Minibinder variants against a bacterial dUTP diphosphatase

The target was a bacterial dUTP diphosphatase with the sequence: MMFGKKFVITVCNEENYSLYENHTTYHQGDSGLDLYIVSDEFIPPHQTTFVKLGIKCQSQSFQWCVWKWFKRGFTKYNSYFLFPRSSISKTPLLLKNSIGLIDSGYTGEIIAALYNSSSDPFFLQRGERYVQLVNADLSPVSFELAKHLRTTERGSGGFGSTGGTGGSGSKDLENLNSLEDLN

The starting binder, 65 residues long, was: MEYESHNVENSPEVKEFFFEVFDEIREAGKEELYALFQELARENGYLESPEARKKALRIIRKKLQ

Modelled complex:
């Protein structure tokens, strides 16, 4: 049974695929999908670091448009959130923007703005989890690892026939609007 | 075999180096250099090689003068 929304994730580096392949903390129906630190690094004392999480993501829903004599399906792209996990409270780390809003058309790498509130460097280790993806409506999480993200449609043309979805254009939001990278 | 992959934080000598450089920057009162040091680490294999550490240290200490 489909609940309408899933996170389609592609890894930016083949090495990161194994982190998501096993899904050790994912349970069907959970409210958040944990994301992994993909590279060892440190966050300086009292500073924010924009940590690349090594994945790209789209929230997708499949919808049926039913006419009298036929039906067609199409993909809707949704906005979603990047939340801190509860475990972050045991560290000096904070999400600097509190919650990340990721626009439906964003296809760039997911980035976490992590602030270190301590006077010592904080070391991030590959495989650690501090943040999670959450649907905007808090609906249960499902996800899929994919080879490529689908392109988004330009807003001016509307939808053509089913066969026109790939040819009517795309929108690529290389700027990280939803993660406030415009400082 | 560890299920964790290649990991800088498993090298005590690299961690000690990072703390040493952070302490030098803090004692000099030049906290703006934290970002430079972080960038040098990212650009140089997270300073796992002794050569990369020597290069990064030289750059940071020159800026501390």
């Amino acid at each position: 049974m489909m609940f309408g929304k899933k996170f389609v994730i592609t890894v930016c580096n083949e090495e990161n695929y194994s982190l998501y392949e096993n899904h050790t903390t994912y349970h069907q129906g959970d409210s958040g999908l944990d994301l992994y630190i993909v590279s060892d690094e440190f966050i300086p004392p009292h500073q924010t670091t924009f940590v690349k999480l090594g994945i790209k993501c789209q929230s997708q829903s499949f919808q049926w448009c039913v006419w009298k004599w036929f039906k067609r399906g199409f993909t809707k792209y949704n906005s979603y959130f990047l939340f801190p996990r509860s475990s972050i409270s045991k560290t000096p780390l904070l999400l600097k923007n509190s919650i990340g809003l990721i626009d439906s058309g964003y296809t760039g790498e997911i980035i976490a703005a992590l602030y270190n509130s301590s006077s010592d460097p904080f070391f991030l280790q590959r495989g650690e989890r501090y943040v999670q993806l959450v649907n905007a409506d808090l609906s249960p999480v499902s996800f899929e690892l994919a080879k490529h993200l689908r392109t988004t449609e330009r807003g001016s043309g509307g939808f053509g026939s089913t066969g026109g979805t790939g040819g009517s254009g795309s929108k690529d939001l290389e700027n990280l609007n939803s993660l406030e990278d415009l400082n | 075999m560890e299920y964790e992959s290649h990991n800088v934080e498993n090298s005590p000598e690299v961690k000690e180096f990072f703390f040493e450089v952070f302490d030098e920057i803090r004692e000099a009162g030049k906290e703006e250099l934290y970002a430079l040091f972080q960038e040098l680490a990212r650009e140089n294999g997270y300073l796992e090689s002794p050569e990369a550490r020597k290069k990064a240290l030289r750059i940071i200490r020159k800026k501390l003068q």

All structures and binding effects described here were predicted by computer, and none was measured.

Design 1, S11N/Q38F/Y46I, was inferior by the score to the starting binder, which served as the reference. In the reference, binder Q38 on helix 2 hydrogen-bonded to target T49 and the backbone of target F42. Of the binder's loop residues, Y46 lay against target D40, E41 and F42, while S11 had no stable partner. Phenylalanine cannot make the side-chain hydrogen bonds of glutamine, which may have contributed, but the variant could not be placed reliably on the target.

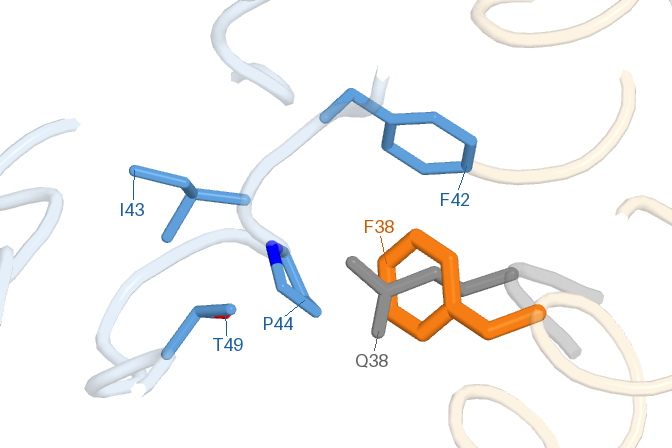
Binder Q38F near target F42, I43, P44 and T49, with the old side chain in gray, the new one in orange and target residues in blue. The close-ups each come from a single predicted structure, whose polar contacts are dashed; only those that persist from model to model count as bonds in the text.

Design 2, S5Y/V8K/F22A, was a poorer predicted binder than the reference. Binder F22 on helix 1 had rested on a nonpolar patch formed by target F42, P44, P45 and P121, while loop residues V8 and S5 had met target D40 and grazed target R126, respectively. The new binding mode was uncertain. Alanine would cover much less of that patch, a plausible cost that could not be separated from the loop replacements.

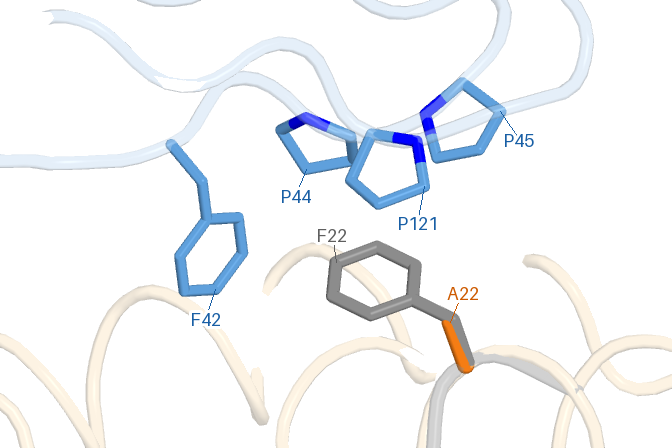
Binder F22A, overlaid on the reference pose, with target F42, P44, P45 and P121.

Design 3 carried F22E/Q38I/Y46R and was inferior by the score. It put a charge where binder F22 had faced the target's nonpolar rings, removed the hydrogen-bonding amide of binder Q38, and exchanged the ring of binder Y46 for a flexible cation. No dependable complex emerged, so the individual effects remained unresolved.

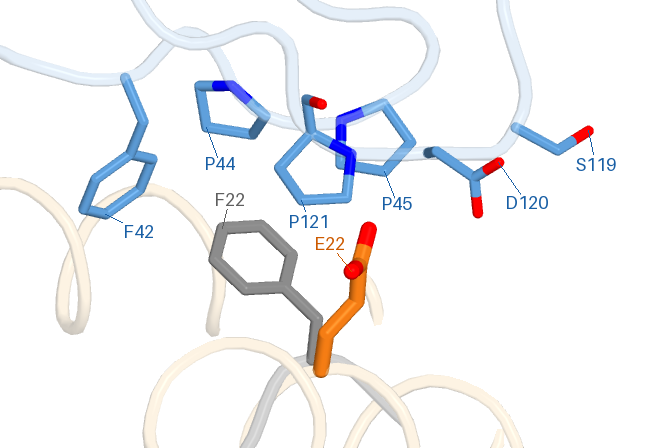
Binder F22E, superimposed on the reference pose, near target F42, P44, P45 and P121.

With F22A/R26Q/Q38T, design 4 was a poorer predicted binder. R26, on the binder's helix 1, had hydrogen-bonded to the backbone of target S119. All three replacements shortened side chains that reached the target, so a loss of both packing and hydrogen bonding was a reasonable reading, although the model was too uncertain to show it.

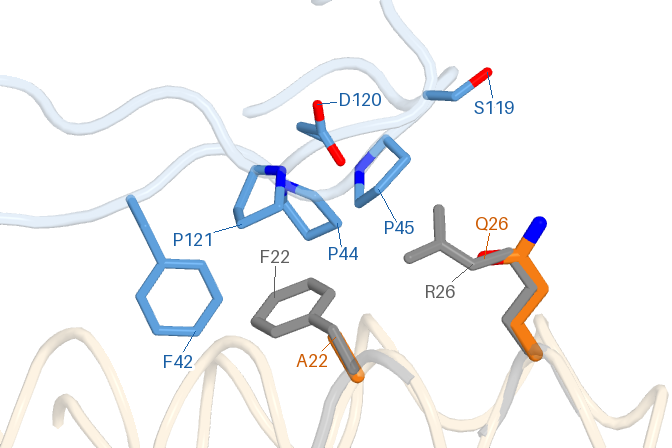
Binder F22A/R26Q, placed on the reference pose, with target F42, P44, P45, S119 and P121.

Design 5, E4Q/E9Q/R26H, was also inferior by the score, and its placement was unreliable. In the binder's opening loop, E4 had no lasting contact and E9 bonded to target D40 through its backbone, which glutamine could also do. Histidine may have been too short to reach target S119 as arginine had, but the loop also lost negative charge, and neither effect was isolated.

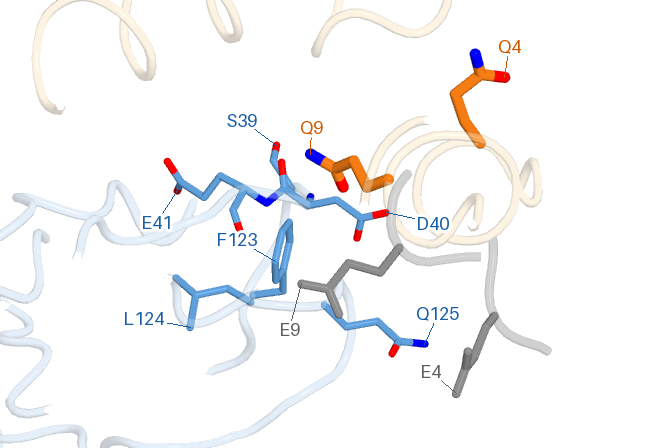
Binder E4Q/E9Q, overlaid on the reference pose, near target D40, E41, F123 and Q125.

Design 6 combined F22L/Y34S/Y46V and was a poorer predicted binder. Binder Y34 on helix 2 had covered target P44 and P45 alongside binder F22. Aromatic rings stack well against proline, and smaller side chains probably covered this surface less well. That remained an inference, since binder Y46 changed too and no clear binding mode was found.

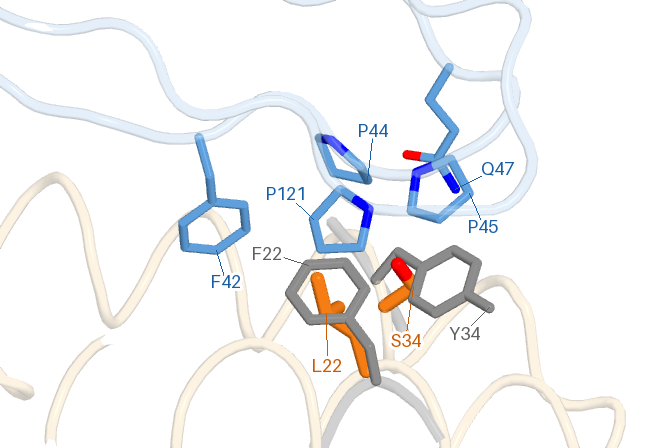
Binder F22L/Y34S, superimposed on the reference pose, with target F42, P44, P45 and P121.

Design 7, the single replacement E9P, was about level with the reference by the score and was not carried forward. The backbone hydrogen bond from binder position 9 to target D40 disappeared, as might be expected for a residue with no backbone NH. The binder shifted, and the proline only brushed target D40 and Q125. That bond therefore appeared dispensable.

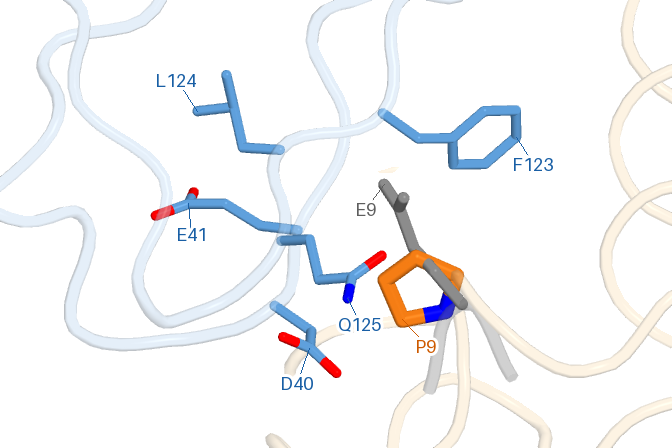
Binder E9P beside target D40, E41, F123 and Q125.

Design 8, E4R/F18L/Y46R, left predicted binding about unchanged, and the reference stayed. On helix 1, binder L18 still met target F42 and F123 as phenylalanine had, while neither new arginine found a stable partner. The binder moved, giving up the contacts of its Y46 and the hydrogen bond from its R42 to the backbone of target F50. These losses seemed tolerable, at least in this combination.

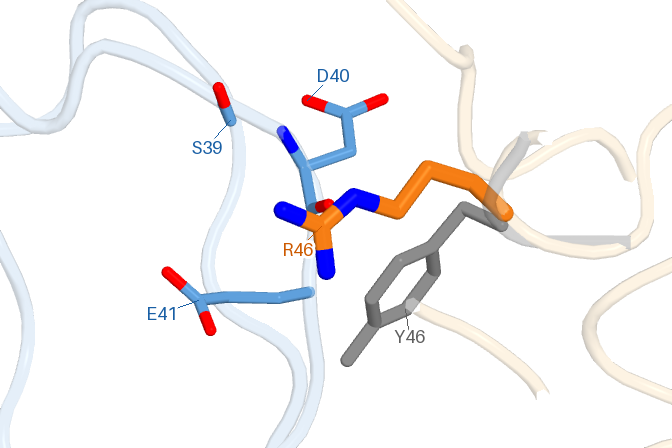
Binder Y46R near target S39, D40 and E41, with the reference binder overlaid on the new pose.

Design 9, E9Q/R26A/A41L, came out inferior by the score. Alanine at binder position 26 could not bond to target S119, and leucine added bulk on helix 2 where binder A41 had sat against target F42. The missing bond or local crowding could each have mattered, but there was no trustworthy model of the complex to distinguish them.

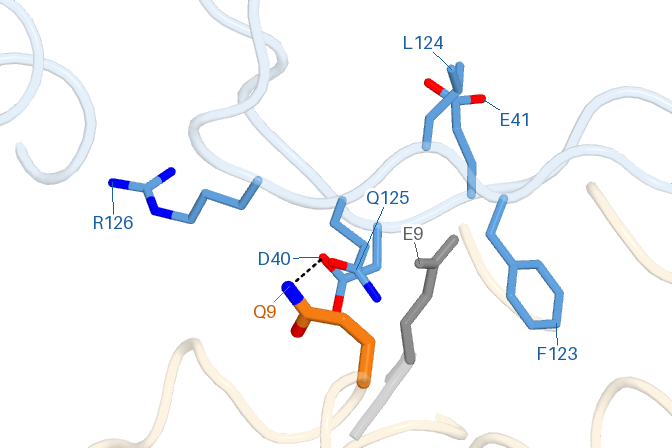
Binder E9Q with target D40, E41, F123, Q125 and R126.

F19D alone made design 10 a poorer predicted binder. Binder F19 on helix 1 had lain against target P121 and F123, whereas the variant had no well-defined position on the target. Aspartate is short, charged and costly to remove from water, so it probably suited this nonpolar surface badly.

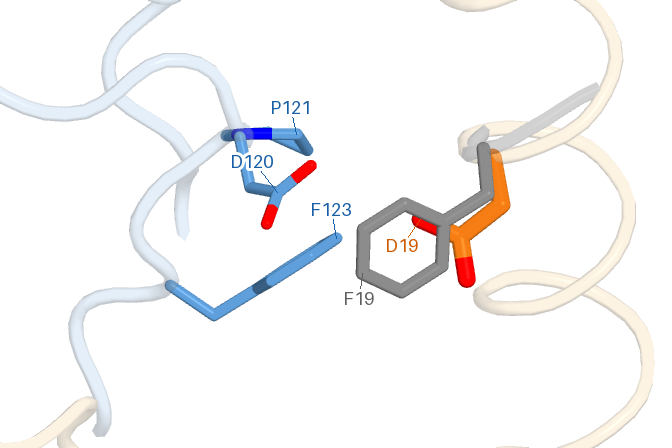
Binder F19D, placed on the reference pose, near target D120, P121 and F123.

Design 11, Y46K, was roughly equal to the reference by the score and was not kept. The binder's tyrosine had lain along target D40, E41 and F42 and bonded to the backbone of the last, while lysine only skimmed target S39. The binder shifted, and its R42 again lost the bond to target F50. Together with design 8, this suggested that the tyrosine contributed less than its contacts implied.

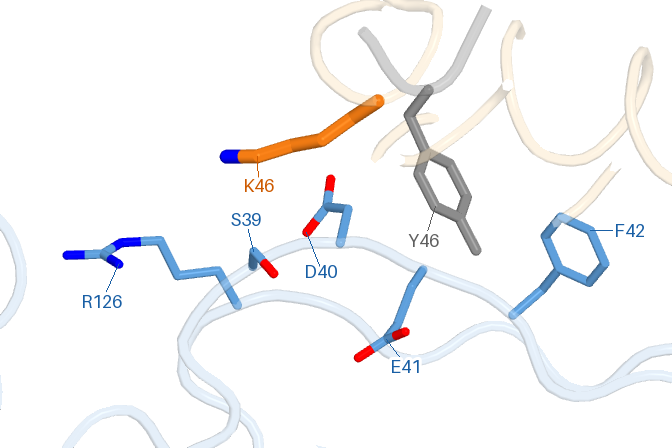
Binder Y46K beside target S39, D40, E41 and F42.

Design 12, A41V, was far superior by the score and became the reference. Valine on helix 2 touched target F42 just as alanine had, but the binder settled differently. Binder S11 gained a hydrogen bond to target D40, and binder V14 and F18 came against the same residue. Meanwhile, binder F19 left target P121, and binder F22 left target P44 and P45. The gain belonged to this one replacement, perhaps because a slightly larger nonpolar side chain fitted the target's ring more closely and reseated helix 1.

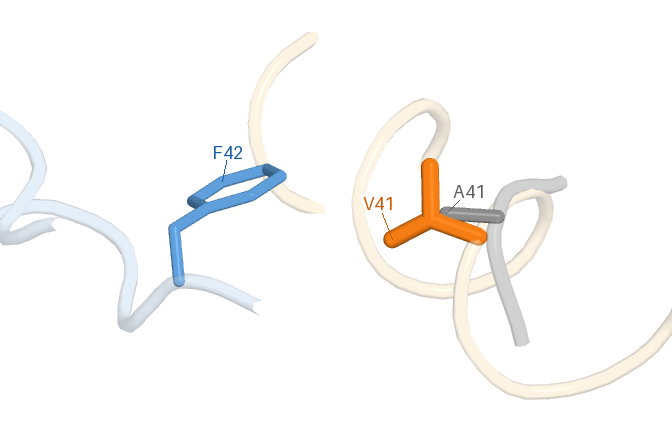
Binder A41V and target F42, with the earlier binder superimposed on the new pose.

Design 13 added F18Y to the A41V reference and was a far poorer predicted binder. Binder F18 had spanned target D40, E41, F42 and F123, but the tyrosine retained only F123. As the complex shifted, binder S11 and V14 lost target D40 and binder Y34 lost target P121, although binder Y46 reached target S39. In this setting the added hydroxyl was apparently not accommodated without disturbing the surrounding packing.

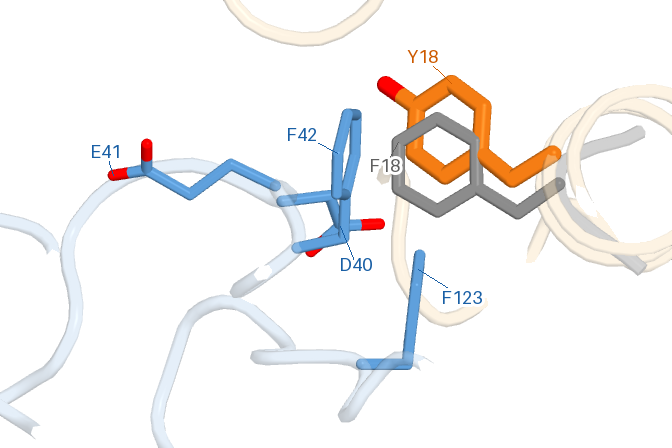
Binder F18Y among target D40, E41, F42 and F123.

Design 14, Q38F on its own, was far inferior by the score. Binder Q38 had packed against target F42 and P44 while hydrogen-bonding to target T49 and the F42 backbone, and the variant yielded no reliable complex. This isolated a replacement from design 1 and suggested that the site needed a polar group to pair with the target's backbone and threonine.

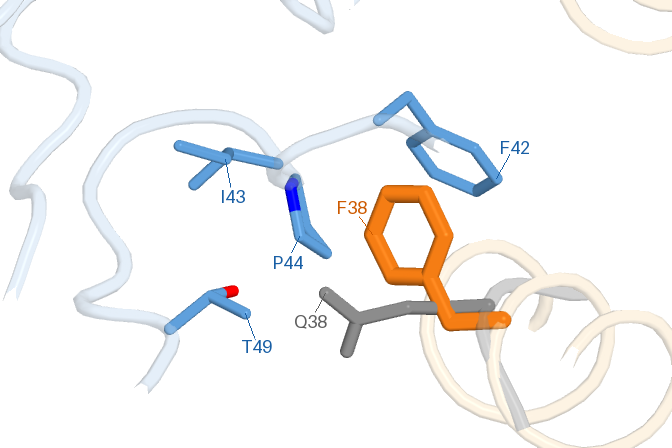
Binder Q38F, overlaid on the reference pose, with target F42, I43, P44 and T49.

Design 15, carrying F22W, was a much poorer predicted binder. In the reference, binder F22 sat against target F42 and P121, but with tryptophan the binder's position became uncertain. The larger ring system may not have fitted there, and aromatic character alone was evidently insufficient.

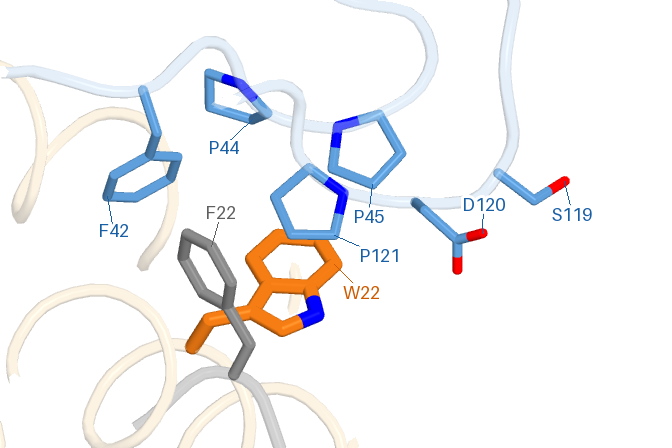
Binder F22W near target F42, P44, P45 and P121.

Design 16, E9P/F18Y/L64A, was a far better predicted binder and became the reference, with A41V retained. Binder Y18 kept the phenylalanine's contacts with target D40, E41, F42 and F123 and added a hydrogen bond to the backbone of D40. Binder P9 leaned on target R126, where the glutamate had lacked a steady partner, and position 64 on helix 3 made no lasting contact before or after. In the shifted complex, binder Y46 gained target S39 and E41, and binder S11 lost its bond to target D40.

F18Y alone had been very costly, and E9P alone had been neutral in the starting binder. The stiffer proline loop may have favored an arrangement in which the tyrosine hydroxyl found a partner. An indirect effect of L64A could not be excluded, however, and no single replacement could be credited.

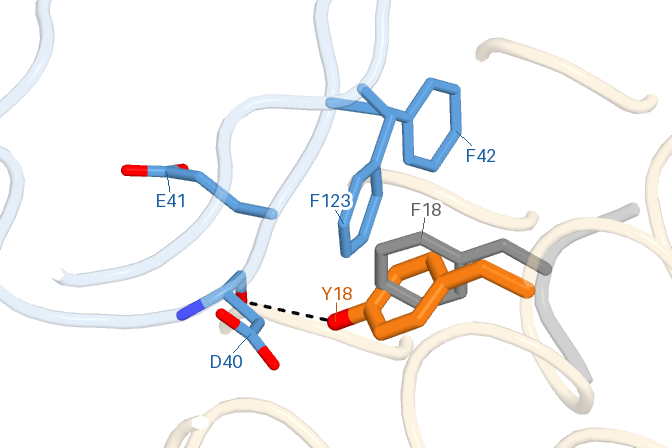
Binder F18Y with target D40, E41, F42 and F123.

Design 17, N7R, was far inferior to this reference by the score. Binder N7 in the opening loop had only grazed target E15, and arginine made no stable contact. The larger change lay elsewhere: the binder moved, and its Y18 lost both the bond to the target D40 backbone and its packing against target D40 and E41. That loss plausibly accounted for the result, though the contacts did not explain why arginine caused the movement.

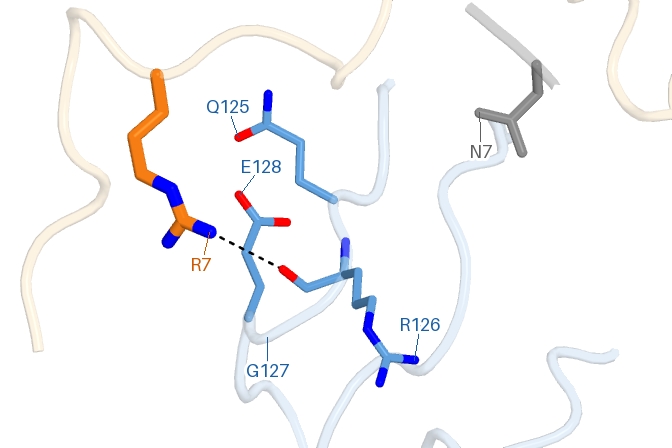
Binder N7R near target Q125, R126, G127 and E128, with the reference binder placed on the new pose.

Design 18 applied Q38F to the same reference and was a far poorer predicted binder. The binder adopted a different orientation, with its F38 against target F42, P44 and P121, and the glutamine's hydrogen bonds to target T49 and the F42 backbone were gone. Nonpolar contact apparently could not make up for them, in agreement with design 14.

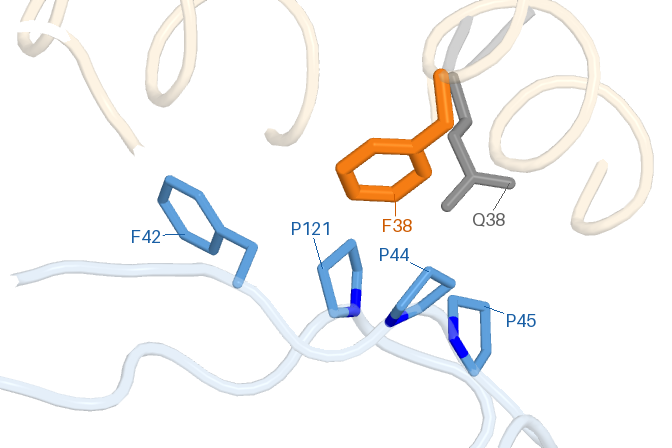
Binder Q38F near target F42, P44, P45 and P121, with the reference binder overlaid on the new pose.

The best overall was design 16, which differed from the start by E9P/F18Y/A41V/L64A. It was far superior to the starting binder by the score, and its interface was predicted with confidence.

Its sequence was: MEYESHNVPNSPEVKEFYFEVFDEIREAGKEELYALFQELVRENGYLESPEARKKALRIIRKKAQ

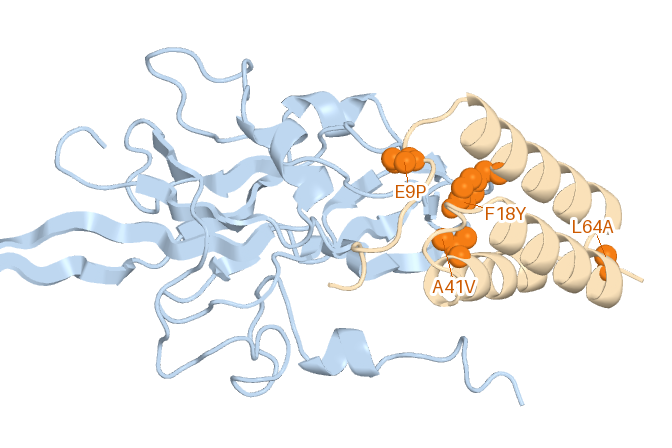
The whole final complex, with the target in pale blue, the binder in pale orange and the side chains of E9P/F18Y/A41V/L64A as orange spheres.

The predictions favored a binder that surrounded target F42 and the nearby P44, P45, P121 and F123 with nonpolar rings, supplied by binder Y18, F19, F22, Y34 and F37. Within that surface they favored glutamine at binder position 38, bonded to target T49 and the F42 backbone. Valine at binder position 41 gave the only gain traceable to a single replacement, although it was not among the final direct contacts. Tyrosine at binder position 18 was favored only in the company of P9 and A64, where it reached the backbone of target D40. Binder R42 formed a salt bridge with target E41, but its contribution was never tested directly.

The predictions disfavored aspartate at binder position 19, tryptophan at 22, phenylalanine at 38 and arginine at 7. Smaller or charged residues at binder position 22, serine at 34, leucine at 41 and replacements of R26 also fared poorly, though only ever in combination with other changes. Binder position 46 was more forgiving in the starting background, accepting lysine, or arginine alongside other replacements, with little change in predicted binding.